Researcher: The target is a Rieske domain-containing protein from Candidatus Marsarchaeota: MQALNEFTPLCKVSEVPKNGIKAFRINGRHYVVVEHAGKYECLDGLCPHAQGLLAFGQVFKNYLYCSYHQAVFDLDSGKPLPGSPTDQALKKYEAKVVGDTIYAKIPR

The starting nanobody, numbered sequentially like the target, is: EVQLVESGGGLVQAGGSLRLFCAASGFTVSGYEMAWLRQAPGKRREWVALIQSSGKTVYADSVKDRFTISRDNAKNTVSLQMNSLKPEDTAIYFCARLSVAAGLLWGQGTQVTVSS

Backbone model:
């Protein structure tokens, strides 16, 4: 079993707004950490449709809204609601909180 | 045919109140999560309020304690009571139905203009 050595430290839990988004750029790739209902999740930072930055989106309940093309994603599955301008799911990365720090398994 | 039609928008002075209505046809509003979003000129559409099928409500911080989302099952409508209005509340307000199964449905929007 792998410990934290496959995980990248992203930020402190205090740095992610309640029902909010914190964006990262790591090795030229965009990622976000979102908080909802006490859960922290790591996702690709680009909306699959038109490559819009999810950093400018909005978290509301368990939904992530991408304002560029009005896509709504279910954060639990990563899938867009039917009728969104995309059918491509968000890529989610395994994430965990150890102490006060959020870690994720993101590509190097 | 499923539709959402918003009404009740208009011009109101700052500090005033306005009530928006969202009439649904082709489905029953109580079976879904229903929401209000808004879009100010030159800005991105933003989340305002949501009512779950259970009746539980969620609000954006910017409107909390001023706006109330509610549902009238007999009329098959969702409404947004807006009190203590500010110029920054000026926007087109959109009603939406949200469902993982049935999908996302938008209304056409209704304009709210708050003058100082």
């Amino acid at each position: 079993m792998q410990a934290l050595n496959e995980f990248t430290p992203l930020c402190k839990v205090s740095e992610v707004p309640k029902n909010g988004i914190k964006a990262f750029r790591i090795n030229g790739r965009h990622y976000v950490v979102v908080e909802h209902a006490g859960k922290y999740e790591c996702l690709d930072g680009l909306c699959p449709h038109a490559q819009g930055l999810l950093a400018f989106g909005q978290v509301f309940k368990n939904y992530l809204y991408c304002s560029y093309h009005q896509a709504v994603f279910d954060l639990d599955s990563g899938k867009p609601l039917p009728g969104s301008p995309t059918d491509q799911a968000l890529k989610k990365y395994e994430a965990k909180v150890v102490g006060d720090t959020i870690y994720a398994k993101i590509p190097r | 045919e499923v539709q959402l039609v918003e009404s009740g928008g208009g011009l109101v002075q700052a500090g005033g109140s306005l009530r928006l209505f969202c009439a649904a046809s082709g489905f029953t509003v109580s079976g879904y999560e229903m929401a209000w979003l808004r879009q100010a000129p030159g800005k991105r559409r933003e989340w305002v309020a949501l009512i779950q099928s259970s009746g539980k409500t969620v609000y954006a911080d910017s409107v909390k304690d001023r706006f109330t989302i509610s549902r009238d099952n007999a009329k098959n409508t969702v409404s947004l009571q807006m009190n203590s209005l500010k110029p920054e509340d000026t926007a087109i307000y959109f009603c939406a139905r949200l469902s993982v199964a049935a999908g996302l449905l938008w209304g056409q929007g209704t304009q709210v203009t708050v003058s100082s």

Modeller: All structures and binding outcomes here are computed, not measured.

Researcher: Is there any binding penalty from S99->N + L104->Y in CDR3?

Modeller: Yes, a large predicted penalty, with no reliable pose. In the baseline, S99 only grazes target L81 and P82. L104 rests against target V72 and L81 and forms a backbone hydrogen bond with P82. Tyrosine may be too bulky there, but either swap could be responsible.

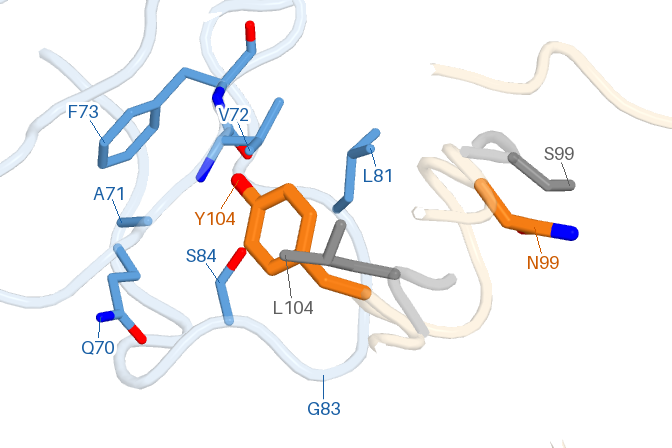
S99->N + L104->Y overlaid on the baseline pose near target V72 and L81, with old side chains gray, new ones orange and the target blue. Throughout, dashed lines are the polar contacts of just the one model drawn; some don't hold up in repeat predictions, and the text doesn't count them.

Researcher: Is Q52->L + L98->Y a stronger binder than the baseline?

Modeller: No, it is predicted to be far weaker, and its placement is uncertain. Q52 in CDR2 lies against target K61, and L98 in CDR3 against target Y63 and L81. The candidate puts a greasy group beside a lysine and a larger ring at a hydrophobic contact, and either might fit poorly.

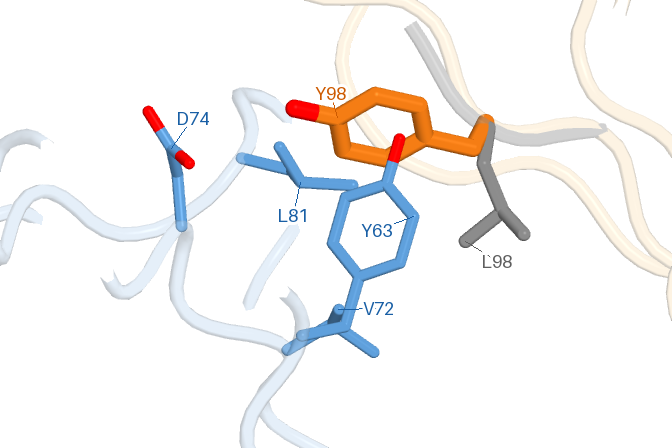
L98->Y overlaid near target Y63, V72 and L81.

Researcher: Does S99->T alone improve binding?

Modeller: No, predicted binding is much worse, with no dependable pose. S99 hardly meets the target, so contacts don't explain this. Threonine's branching might disturb the shape of CDR3.

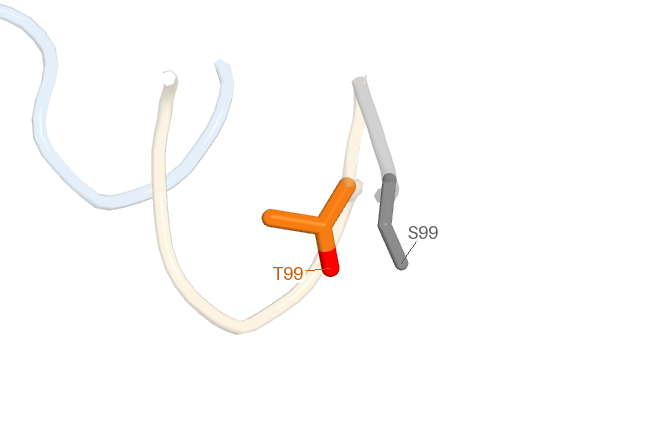
S99->T overlaid on the baseline pose, with no target residue close enough to draw.

Researcher: How would you classify V58->I + V100->I?

Modeller: Affinity-enhancing in the prediction, so this becomes the baseline. Binder residue 58, in CDR2, shifts from target F60 to K61. In CDR3, I100 keeps valine's contact with target D74 and also reaches L81. Elsewhere, framework R44 gains target Y68, while binder L50 loses target Y63. The extra hydrophobic reach may help, though neither swap can take the credit alone.

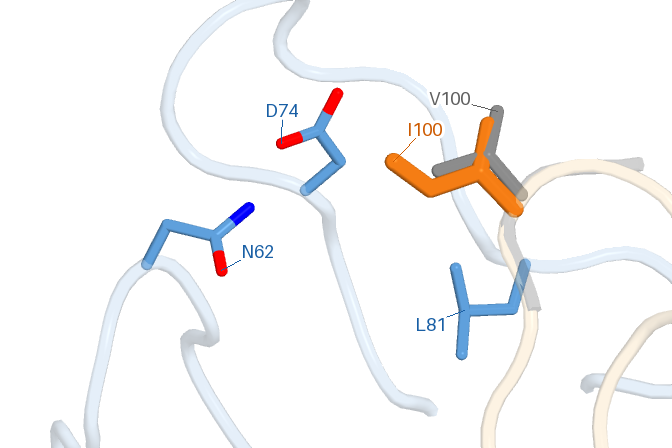
V100->I beside target N62, D74 and L81.

Researcher: After Y32->T + E33->D in CDR1, how well does it bind?

Modeller: Less well than before, by prediction. Neither residue at 32 holds a steady target contact. E33 lies against target K61 and Y63, forming a salt bridge to the lysine and a hydrogen bond to the tyrosine. The shorter D33 keeps only the hydrogen bond here, and framework contacts with target Y68 and Q70 also drop away. Losing the salt bridge plausibly contributes.

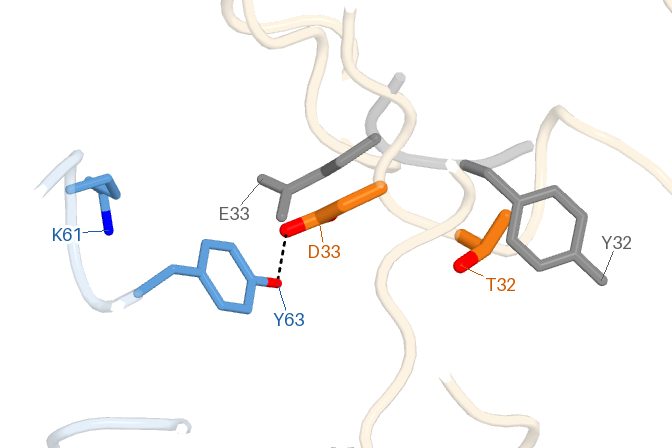
Y32->T + E33->D with target K61 and Y63.

Researcher: How does A101->I bind compared with the baseline?

Modeller: About equally well in the model, so A101 stays. Both side chains merely brush target P82 from CDR3, so the added bulk apparently finds little to grip.

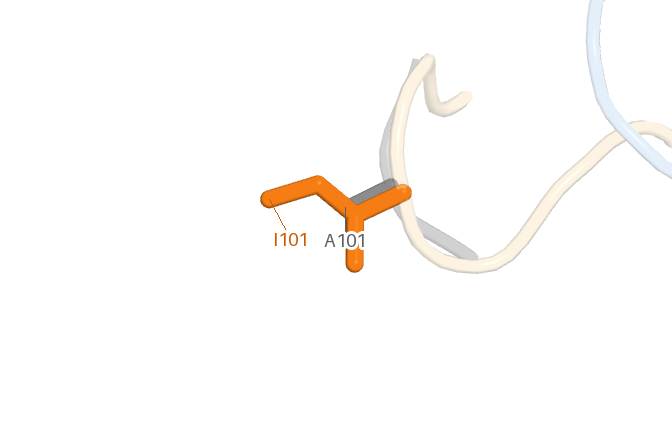
A101->I, with no target residue close enough to draw.

Researcher: Does L50->F + L98->R carry a binding penalty?

Modeller: Yes, a heavy one is predicted, and the pose is unresolved. L50 in CDR2 touches target F60 and K61, while L98 nestles among target F60, Y63 and L81. Arginine brings charge into that hydrophobic patch and phenylalanine may crowd it, but their effects can't be separated.

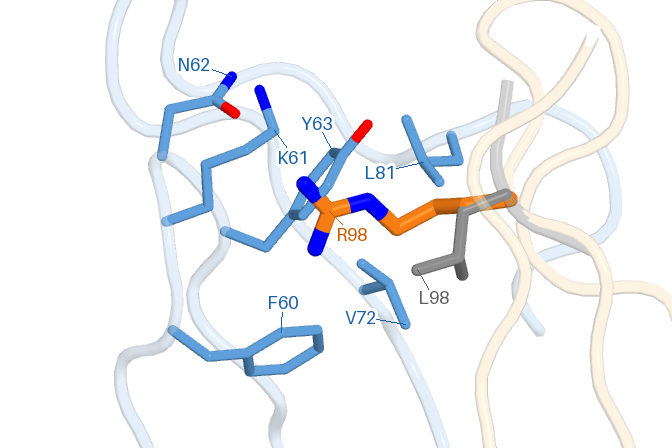
L98->R overlaid near target F60, K61, Y63 and L81.

Researcher: Is L104->W stronger than the baseline?

Modeller: No, far weaker in the prediction, with no trustworthy pose. This swap comes alone, so position 104 itself matters. Leucine fits against target V72 and L81, and tryptophan may be too large to sit there while preserving the backbone bond to P82.

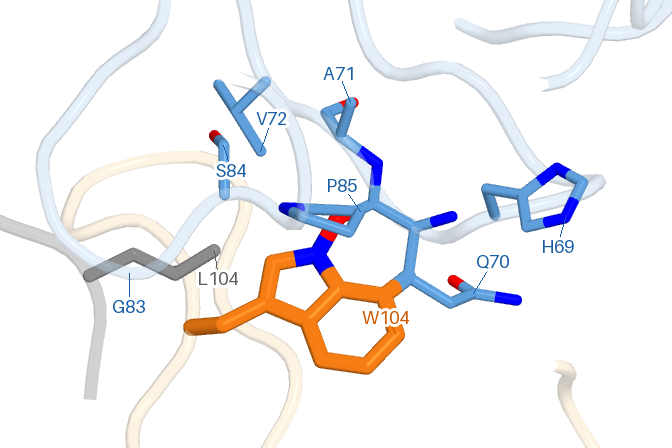
L104->W near target Q70, V72 and G83.

Researcher: Does L50->I + G103->S improve binding?

Modeller: No, modelled binding falls sharply and the placement becomes unreliable. Isoleucine branches closer to the backbone, which could spoil L50's fit against target F60 and K61. G103 only skims target P82, but CDR3 may need glycine's flexibility. Either could be the cause.

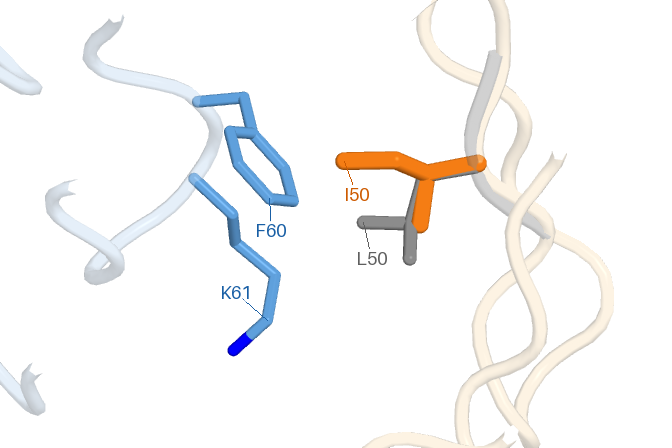
L50->I overlaid beside target F60 and K61.

Researcher: Where would you class E33->D + Q52->E?

Modeller: As predicted to enhance affinity, and both swaps enter the baseline. This time D33 retains the salt bridge to target K61 and the hydrogen bond to Y63. E52 touches K61 as glutamine does, and framework R45 gains a backbone hydrogen bond to target Y65. More negative charge near the lysine plausibly helps. Since D33 also appears in the poorer candidate with T32, its value seems to depend on its neighbours.

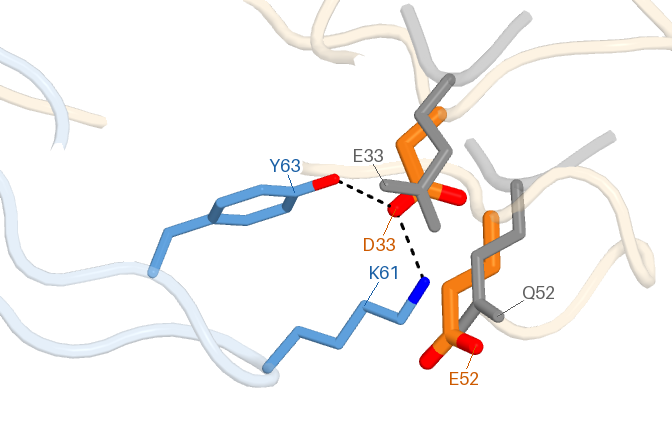
E33->D + Q52->E with target K61 and Y63.

Researcher: How well does it bind after E52->R + L98->F?

Modeller: Probably far less well. R52 still touches target K61 and adds a hydrogen bond to N62, but sets positive charge beside positive charge. F98 keeps leucine's partners and adds target V72, while binder L104 loses target L81. Repulsion or crowding may outweigh the new contacts.

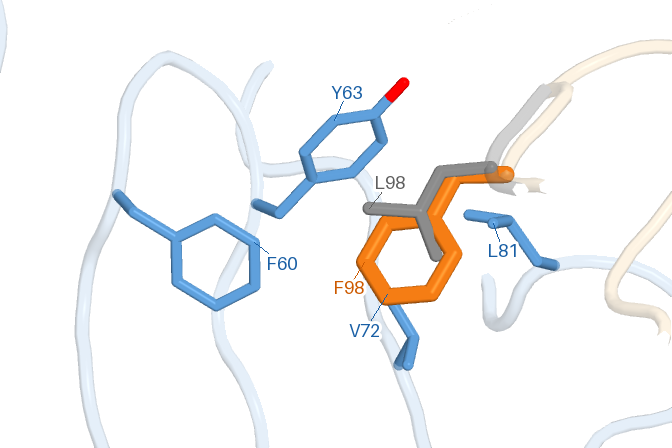
L98->F among target F60, Y63, V72 and L81.

Researcher: How does D33->P + I100->S compare with the baseline?

Modeller: It is expected to bind much more weakly, and has no settled pose. Proline cannot reproduce D33's bonds to target K61 and Y63, and serine offers less surface than I100 against target D74. Both losses may matter.

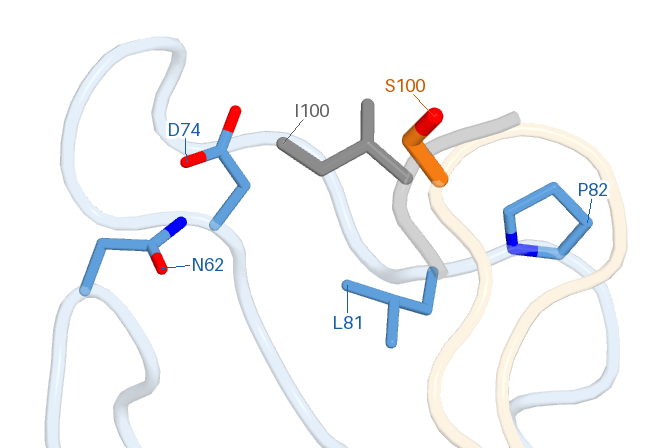
I100->S overlaid near target D74, L81 and P82.

Researcher: Any penalty from G103->Y + L104->S?

Modeller: Yes, a severe computed penalty, without a credible pose. Tyrosine adds a ring where glycine just grazes target L81 and P82. Serine removes the hydrophobic side chain that meets target V72 and L81. Either could unseat this end of CDR3.

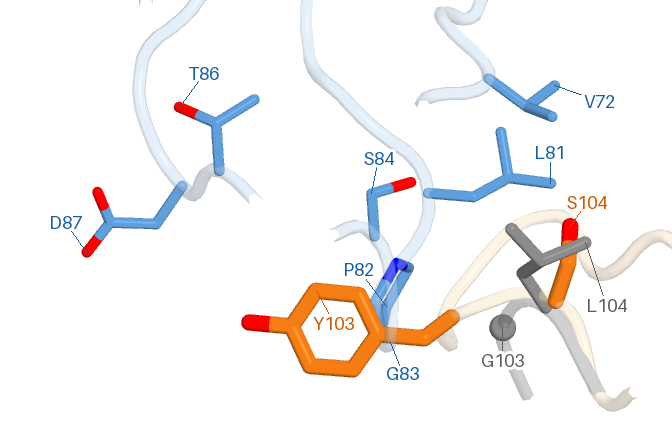
G103->Y + L104->S overlaid near target V72, L81 and P82.

Researcher: Is D33->I a stronger binder than the baseline?

Modeller: No, it is predicted to be much weaker, with no clear placement. Isoleucine can neither pair with target K61's charge nor hydrogen-bond to Y63 through its side chain. As a lone swap, it suggests those polar interactions anchor the interface.

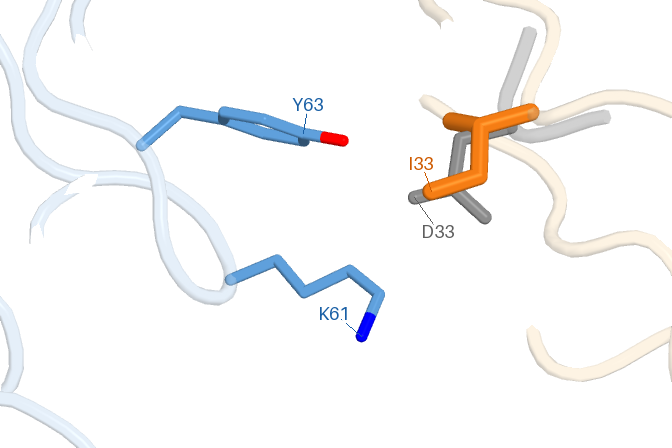
D33->I beside target K61 and Y63.

Researcher: Does D33->L + L98->A improve binding?

Modeller: No, the prediction is far worse and the pose doubtful. Leucine again removes the acid facing target K61 and Y63, while alanine probably leaves a gap against target F60, Y63 and L81. Their shares of the loss are unknown.

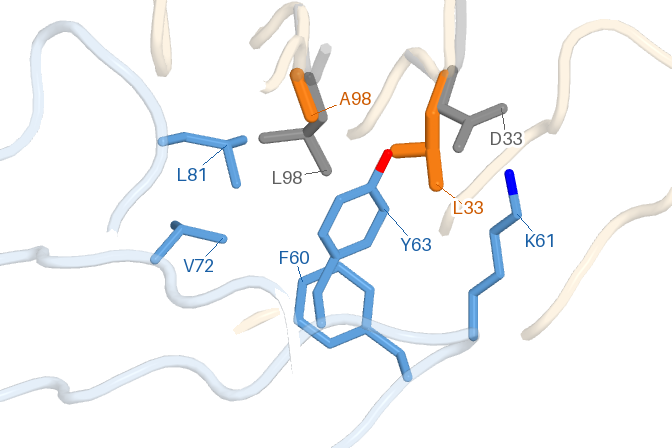
D33->L + L98->A overlaid near target F60, K61, Y63 and L81.

Researcher: How would you classify I58->S?

Modeller: Affinity-enhancing by prediction, making it the new baseline. I58 leans on target K61, whereas S58 has no lasting target contact, so contacts alone don't explain the gain. Perhaps a small polar residue leaves the lysine more room beside the binder's acids.

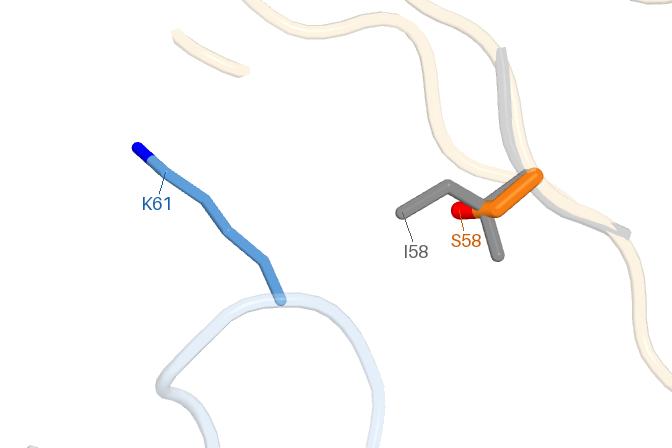
I58->S near target K61.

Researcher: After D33->N + L104->K, how well does it bind?

Modeller: Probably much worse, and no convincing pose emerges. Asparagine has aspartate's size but lacks the charge for a salt bridge with target K61. Lysine puts charge where L104 meets hydrophobic target V72, next to the backbone bond with P82. Either swap could account for it.

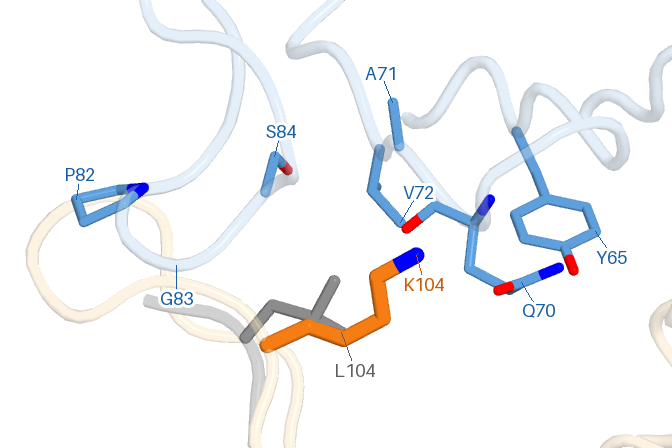
L104->K overlaid near target Q70, V72 and P82.

Researcher: How does G103->E bind relative to the baseline?

Modeller: Far more weakly in the model, with an uncertain pose. G103 has only glancing contact with target L81 and P82, yet every candidate replacing it fares badly, including this lone swap. The loop may need glycine's small size or backbone freedom.

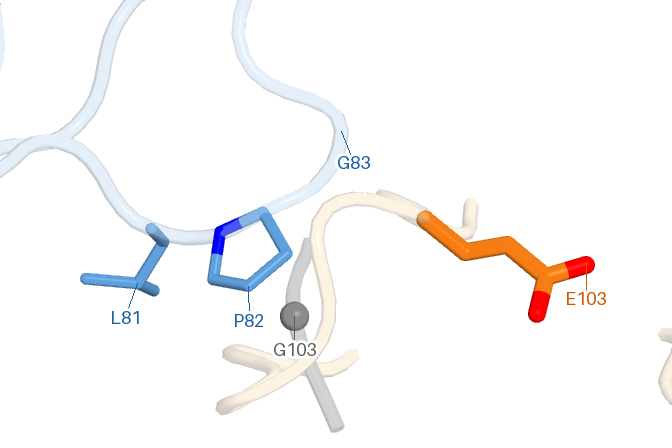
G103->E overlaid near target L81, P82 and G83.

Researcher: Which design comes out best overall?

Modeller: The one carrying E33->D + Q52->E + V58->S + V100->I. It has a confidently modelled interface and is predicted to bind far better than the start: EVQLVESGGGLVQAGGSLRLFCAASGFTVSGYDMAWLRQAPGKRREWVALIESSGKTSYADSVKDRFTISRDNAKNTVSLQMNSLKPEDTAIYFCARLSIAAGLLWGQGTQVTVSS

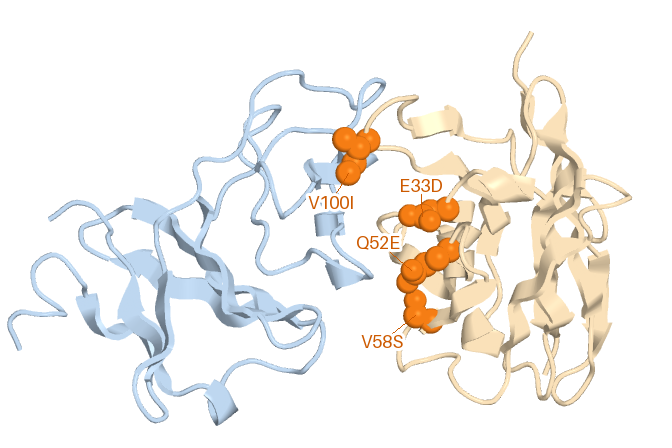
The final complex, with the target pale blue, the binder pale orange and the changed side chains as orange spheres.

Researcher: What does this target want from a binder?

Modeller: The predictions favor an acid at binder position 33, bonding with target K61 and Y63, ideally aspartate together with E52. Small, polar serine is preferred to isoleucine at 58. The target's hydrophobic surface at F60, Y63, V72 and L81 suits the leucines at 50, 98 and 104, with L104 also supplying the backbone bond to P82. I100 sits against target D74, though its benefit is never isolated.

The binder's framework contributes too, although no swap probes it. W47 meets target Q58 and F60, while L37, R44, R45 and W106 cover target Y65, S67, Y68 and Q70.

The predictions argue against removing the acid at 33, placing positive charge near target K61, or putting bulky rings, charges or very small residues at 98 and 104, though much of that evidence comes from paired swaps. They also favor leaving S99 and G103 alone, however little those residues touch the target.